# Mutating a nanobody against a hemerythrin-like protein

The target was a hemerythrin-like domain-containing protein from an unclassified Limnohabitans, possibly just one domain of it.

Target sequence: MNTSTTSIHWSDDFLLGFGPMDETHQEFVSCIAAIQNAAPQDCLVLMDQLLEHATAHFQQEDDWMMATEFPPRTCHMDEHAAVLASITGVRELAIQGAPEKCLPLANELARWFPSHADHLDSALSHWMCKIKYDAKPLVFKRSVAHVTS

Starting nanobody, numbered sequentially along the chain: QVQLQESGGGLVQAGGSLRLSCAASGRTPIIFLMGWFRQAPGKEREFVATIRKVTGRTYYTDSVKGRFTISRDNAKNTVYLQMNSLKPDDTAVYYCAASLSARGGYMALGSKIYWGQGTQVTVSS

Co-folded model of the target and the binder:
């Protein structure tokens, strides 16, 4: 029943219809939720994971927008850059001994993401589906032959 | 930090089935991918199957497609490998692996990989 900034929860209302984006969004929501529910001593490791995910997530969307010349790409990409800067800044504060700053950031992301998805990502999702772009998930390609002894 | 415990290995005749389980400890850090690798005597460890824990999307090496199924039970923080139509060439120690990296590929689990101790699967003729 919680639909506010208490703790973000994935639901089918987030689905935009472009599979590669929908998968990434589901994982991104789980990153935000994990920080919202974490003890302060776990926040730095979760912030590292959030930053890694958000970096890859936004880069993939930015690459799609540039490759297809999506008309409103500059405004969308600027918003991605601003969010990454905020995540990076709060991560630095956590490293410097202020992990309590992680929860307010996660709450802000939980409020920001649904509107971002509904407006900016929805437009991109519609654009990608209209042009029938066949994007392969780069994060699933093999990058190491074997992990052994 | 992350601990993985495999079970379910054993001896089975060709054509038979086994189900492997791997339970992961803890909720932090987030595990994005879990999977199975195997290592036969004298060979390098090779990829078998992975699953994305959050979405459930799966990937398989070609030699097991159609015979093996990876699945998950997130409530138990556990993944399973159902192995059907087993062949002697499937004989190996099977290792559960977990990746903490969102950037890892389906065959490469990224730069931070945690491994189980392994469970022996032996398929007799």

Every structure and binding outcome here is a computed prediction, with no experimental measurement behind it.

## The acidic patch and the interface edges

The first mutant was R52->K, in the binder's CDR2, where arginine formed a salt bridge with the target's E27. It would seem from the prediction that this left affinity about where it was. Lysine bridged to both E23 and E27 of the target, while the binder shifted and its A102 lost contact with the target's H53. Either positive side chain probably suited these acidic residues.

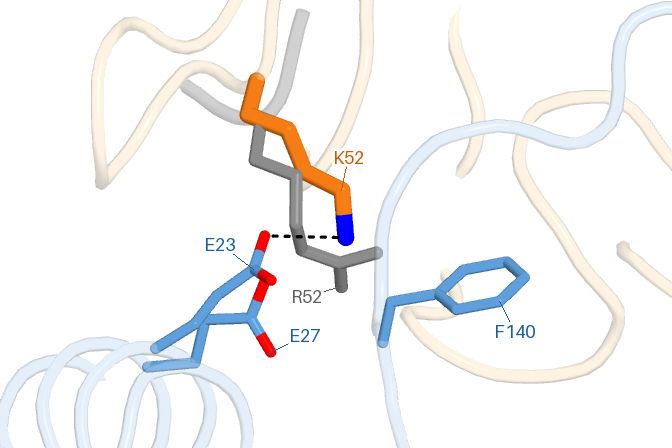
R52->K near the target's E23, E27 and F140, with the old side chain gray, the new one orange and target residues blue. In every panel, a dashed line is a polar contact in that particular model; the discussion ignores those that don't recur across predictions.

In CDR1, T28->S trimmed a threonine that rested against the target's D42 and L46. As for this mutation, predicted binding was essentially unaffected. Serine, a methyl group smaller, made no steady contact, and the binder's R103 came away from the target's A56. Those contacts apparently contributed little.

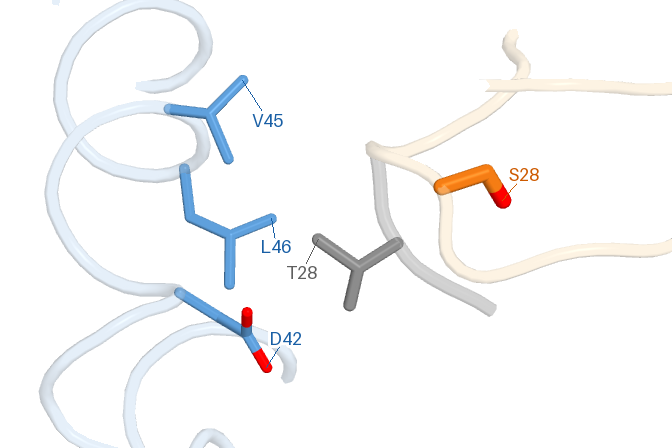
T28->S with the target's D42, V45 and L46.

T55->K replaced a CDR2 threonine that hydrogen-bonded to the target's E23 and packed against E23 and Q26. This variant was predicted to lose a great deal of affinity. It could not be placed reliably on the target, so there were no new contacts to read. A positive charge beside E23 might look attractive, but lysine may have been too long for the site.

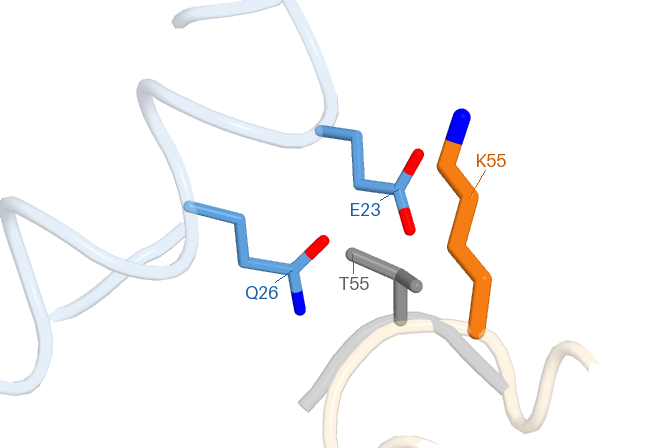
T55->K with the target's E23 and Q26.

Y106->F removed the hydroxyl from a CDR3 tyrosine that had no steady contact with the target. The mutant was predicted to bind about as strongly as the best design so far, still the starting nanobody. Phenylalanine grazed the target's T148, and in a shifted pose the binder's V54 reached the target's S30. The hydroxyl seemed dispensable.

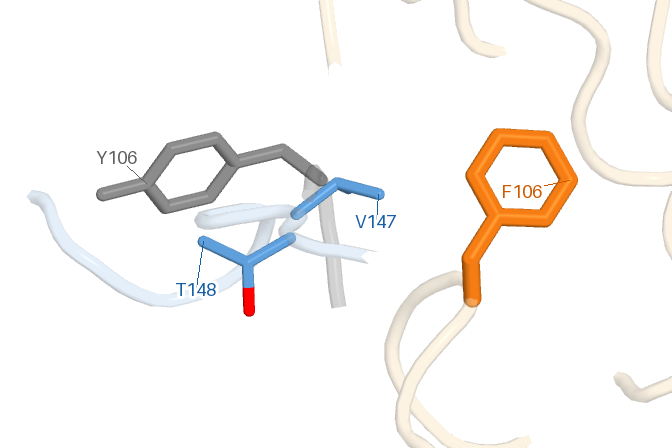
Y106->F near the target's V147 and T148, with the old binder overlaid on the new pose.

Back in CDR2, R57->Y replaced an arginine that formed a salt bridge with the target's E23. With tyrosine there, the modelled binder appeared to hold on about as tightly. The ring lay against E23 and the pose moved, bringing the binder's V54 onto the target's S30. The binder's F32 lost the target's E27, and its T55 lost the hydrogen bond to E23. New packing may have offset the lost interactions. None of these mutations was kept.

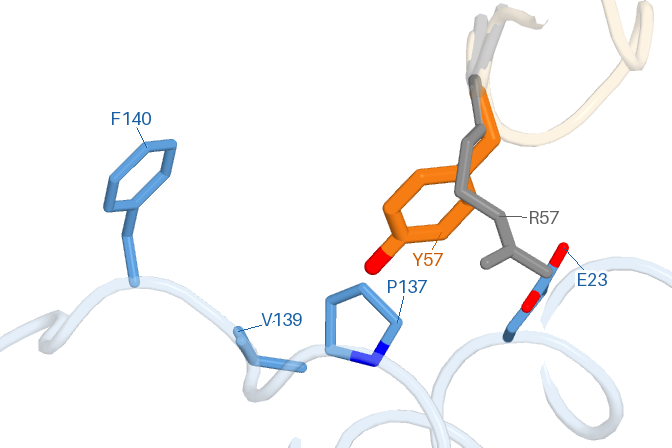
R57->Y with the target's E23, P137, V139 and F140.

## Around the target's Q26, V45 and E52

V54->I lengthened a CDR2 valine that packed against the target's Q26 and E27 and hydrogen-bonded to Q26 through the backbone. The predicted effect was a tighter hold on the target. With a shift in pose, isoleucine kept those interactions and also reached the target's S30. Its extra carbon probably filled space along the helix, although contact with S30 could not be the whole explanation, since valine had touched it in earlier mutants without benefit. This became the best design so far, and I54 was carried forward.

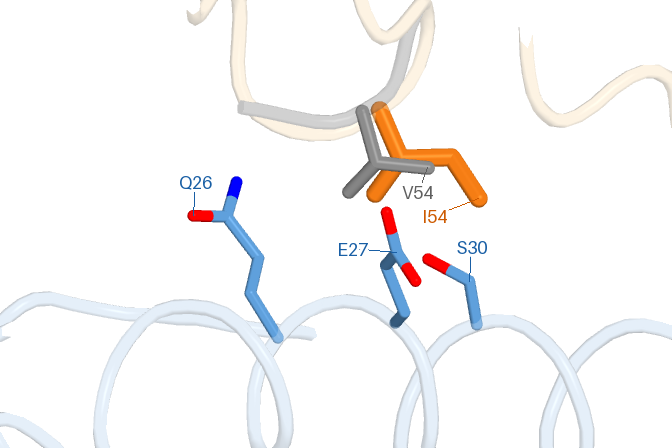
V54->I with the target's Q26, E27 and S30.

P29->L changed a CDR1 proline that only brushed the target's V45 and Q49. The computed affinity stayed about where it was. Leucine settled against V45, a reasonable hydrophobic pairing, but perhaps too peripheral to matter. Proline was retained.

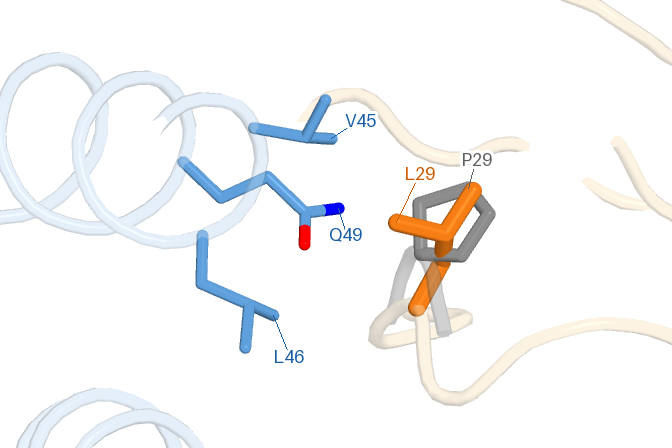
P29->L with the target's V45, L46 and Q49.

T55->F put a ring in place of the binder threonine that hydrogen-bonded to the target's E23 and lay against E23 and Q26. In this case, predicted binding suffered. Phenylalanine still touched E23, but lost both the hydrogen bond and the contact with Q26. Together with the lysine result, this suggested a site suited to a small side chain, so threonine stayed.

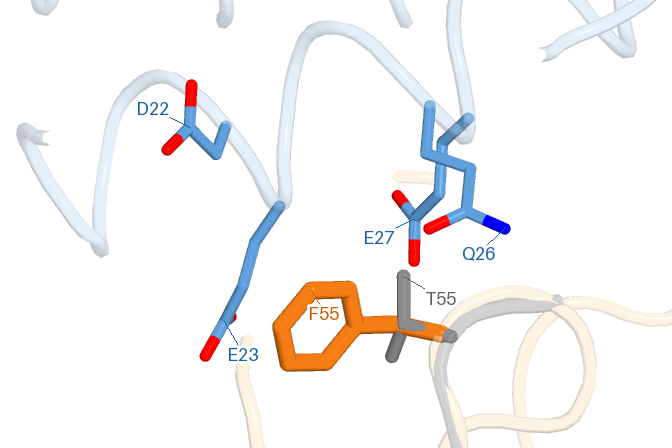
T55->F with the target's D22, E23, Q26 and E27.

A102->S added a hydroxyl to a CDR3 alanine that packed against the target's H53 and made a backbone hydrogen bond to its E52. The serine variant gained predicted affinity. It kept both interactions and added a side-chain hydrogen bond to E52, although the binder's T55 lost its bond to the target's E23. A small donor beside a carboxylate was the likely advantage, adding a bond with little extra bulk. The best design so far now carried I54 and S102.

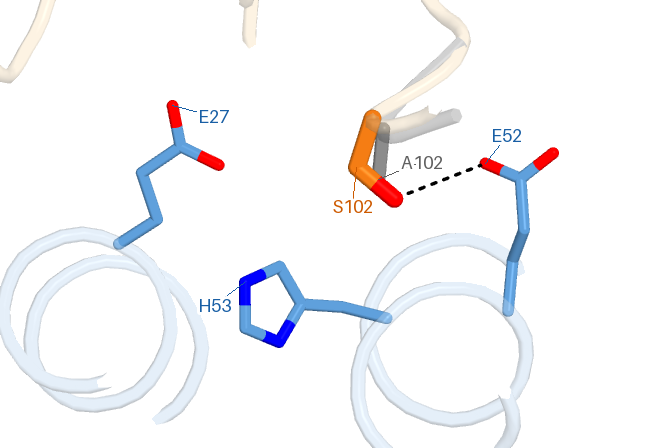
A102->S with the target's E27, E52 and H53.

## The middle of the interface and CDR3

F32->V shrank a CDR1 phenylalanine that lay against the target's E27, C31 and Q49. This mutant was predicted to bind far more weakly than the best design so far. No trustworthy pose emerged. The ring had spanned residues from separate helical stretches of the target, and valine was probably too short to do the same. F32 remained.

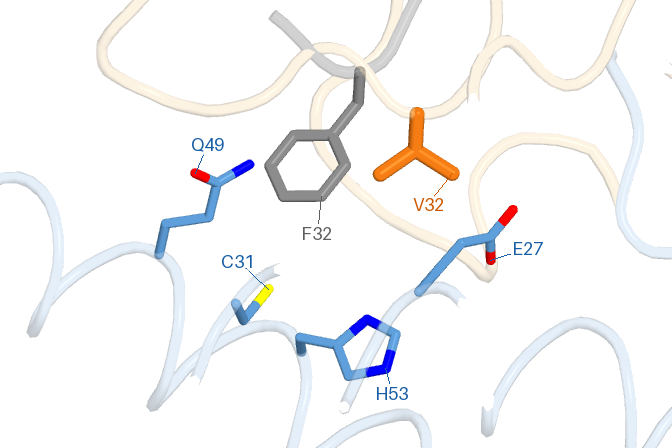
F32->V with the target's E27, C31, Q49 and H53.

I54->N put a polar amide where the binder's isoleucine packed against the target's Q26, E27 and S30, with a backbone hydrogen bond to Q26. With asparagine, the modelled binder appeared to bind much less tightly. The residue kept its interactions with Q26 and hydrogen-bonded to S30, but no longer packed against E27 or S30. Elsewhere, the binder's T55 regained its bond to the target's E23, while its F32 left Q49 and its S102 lost the side-chain bond to E52.

Comparing valine, isoleucine and asparagine suggested that this position needed nonpolar bulk. Even polar target residues offer carbon atoms to pack against, and a new hydrogen bond may not repay the loss of that fit. Isoleucine stayed.

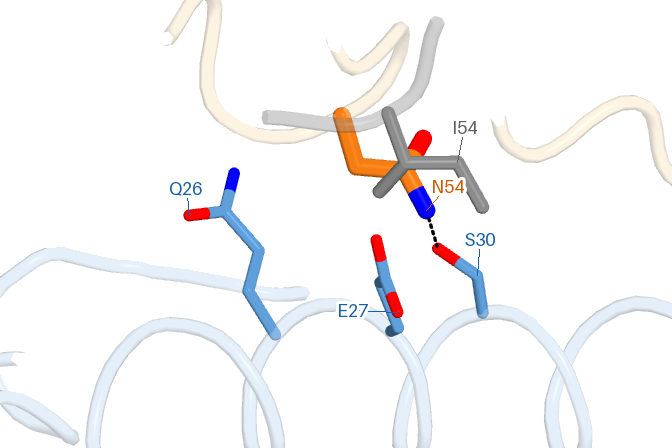
I54->N with the target's Q26, E27 and S30.

A108->E introduced a negative charge at a CDR3 position with no steady target contact. The predicted hold was neither appreciably tighter nor looser. The pose shifted, but glutamate found no lasting partner either, presumably leaving its charge in solvent. The mutation was not kept.

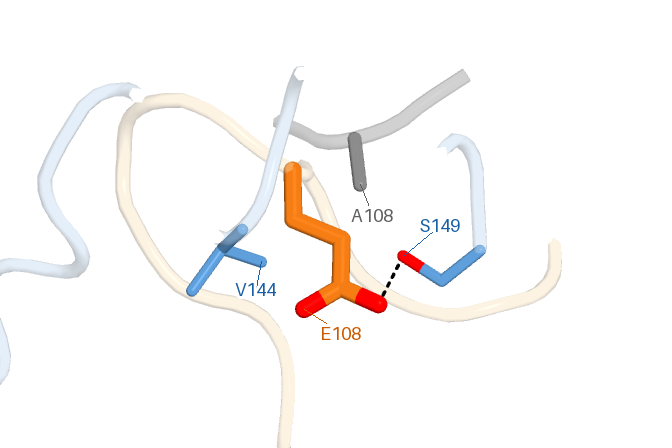
A108->E near the target's V144 and S149, with the old binder overlaid on the new pose.

L100->S changed a CDR3 leucine whose contact with the target was a backbone hydrogen bond to Q49. The prediction put affinity far lower. Serine lost that bond and only skimmed the target's Q49 and E52. As the binder moved, its I30 left the target's L46, its F32 left Q49, and its I54 lost the backbone bond to Q26. New contacts from F32 to the target's H53 and from T55 to E23 did not compensate.

Any amino acid could seemingly supply a backbone bond, but the side chain helps determine where that backbone lies. Leucine may have supported the shape of the binding loops, and it was retained.

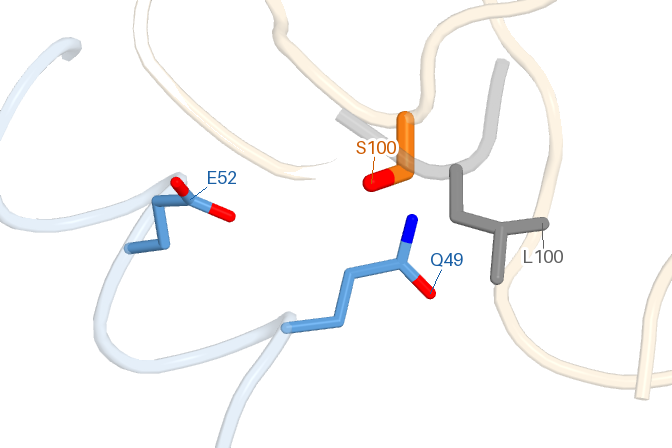
L100->S with the target's Q49 and E52.

## CDR1 and the neighboring loops

I30->F enlarged a CDR1 isoleucine that nestled among the target's C31, A34, L46 and Q49 and made a backbone hydrogen bond to Q49. Here, predicted binding suffered badly. Phenylalanine kept the Q49 interactions and touched the target's S30, but lost C31, A34 and L46. In the altered pose, the binder's T28 also left L46, while its F32 met the target's H53. The largely hydrophobic hollow probably fitted a compact, branched side chain better than a broad ring, and I30 stayed.

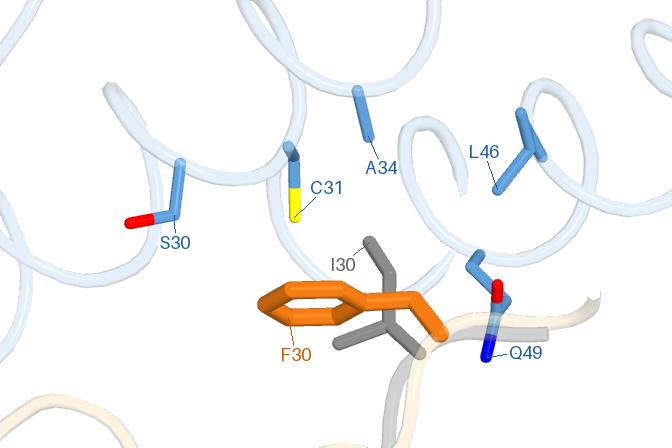
I30->F with the target's S30, C31, A34, L46 and Q49.

G105->D added an acidic side chain at a CDR3 glycine that made no steady contact with the target. This variant roughly kept its predicted affinity. Aspartate formed no lasting contact either, so the position probably lay outside the working interface. Glycine was left in place.

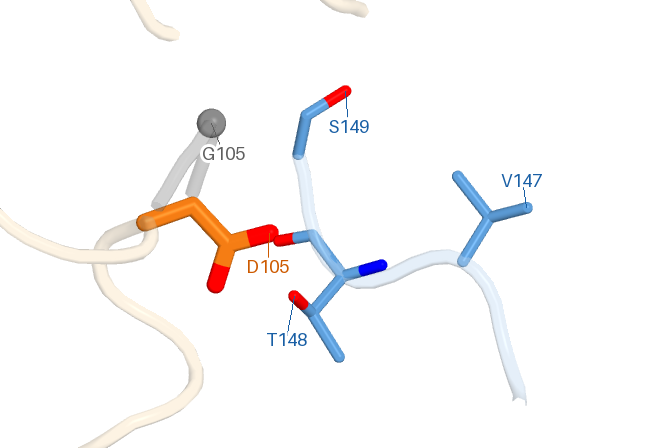
G105->D near the target's V147, T148 and S149.

R52->N replaced the CDR2 arginine, salt-bridged to the target's E27, with a shorter, neutral residue. The mutant was predicted to bind more weakly than the best design so far. Asparagine hydrogen-bonded to E27, but the pose changed: the binder's S102 lost its bonds to the target's E52 and its F32 left Q49, though T55 recovered its bond to E23. Since lysine had been tolerated, positive charge, reach or both seemed to matter. Arginine was kept.

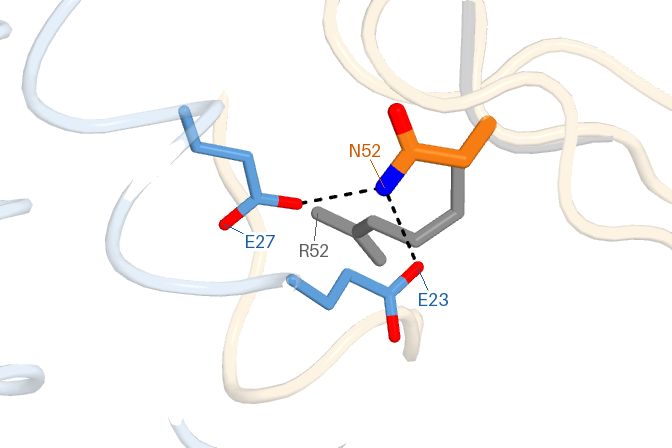
R52->N with the target's E23 and E27, and the old binder overlaid on the new pose.

P29->T changed the CDR1 proline that lightly touched the target's V45 and Q49. With threonine, the modelled binder appeared to bind much less tightly. The new residue made no steady contact, and in the shifted pose the binder's T28 lost the target's D42 and L46, while its I30 also lost L46. Leucine had been tolerated, so losing the proline ring could not alone explain this. A polar side chain branching close to the backbone may have displaced the loop, and the mutation was not kept.

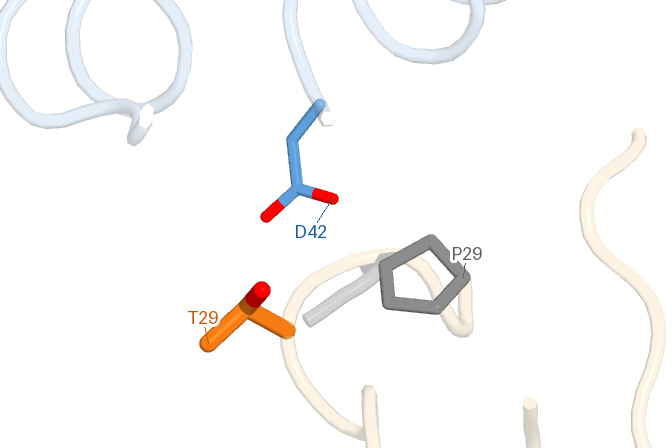
P29->T near the target's D42, with the old binder overlaid on the new pose.

## What this target wants from a binder

The best design overall carried V54->I and A102->S. It was predicted to bind far better than the starting nanobody, with a confidently modelled interface.

Final sequence: QVQLQESGGGLVQAGGSLRLSCAASGRTPIIFLMGWFRQAPGKEREFVATIRKITGRTYYTDSVKGRFTISRDNAKNTVYLQMNSLKPDDTAVYYCAASLSSRGGYMALGSKIYWGQGTQVTVSS

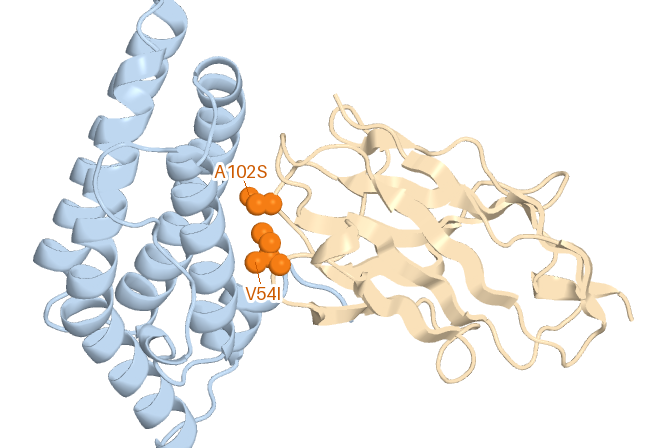
The whole final complex, with the target pale blue, the binder pale orange and the side chains changed by V54->I and A102->S as orange spheres.

The predictions favored close-fitting nonpolar side chains against the target's helices. These were the binder's I30 among the target's C31, A34, L46 and Q49, its aromatic F32 across E27, C31 and Q49, and its I54 along Q26, E27 and S30. They also favored leucine at binder position 100, whose backbone bonded to the target's Q49.

Around that packing, the predictions favored a long, positive residue at binder position 52 for the target's E27, a small threonine at 55 beside E23 and Q26, and a serine at 102 to hydrogen-bond to E52. Binder positions 28, 57, 105, 106 and 108 tolerated the substitutions tried, and position 29 accepted proline or leucine.

The changes to avoid, according to the predictions, were a bulky ring at binder position 30, a small side chain at 32, large residues at 55, a short neutral residue at 52, and polar replacements at 29, 54 or 100.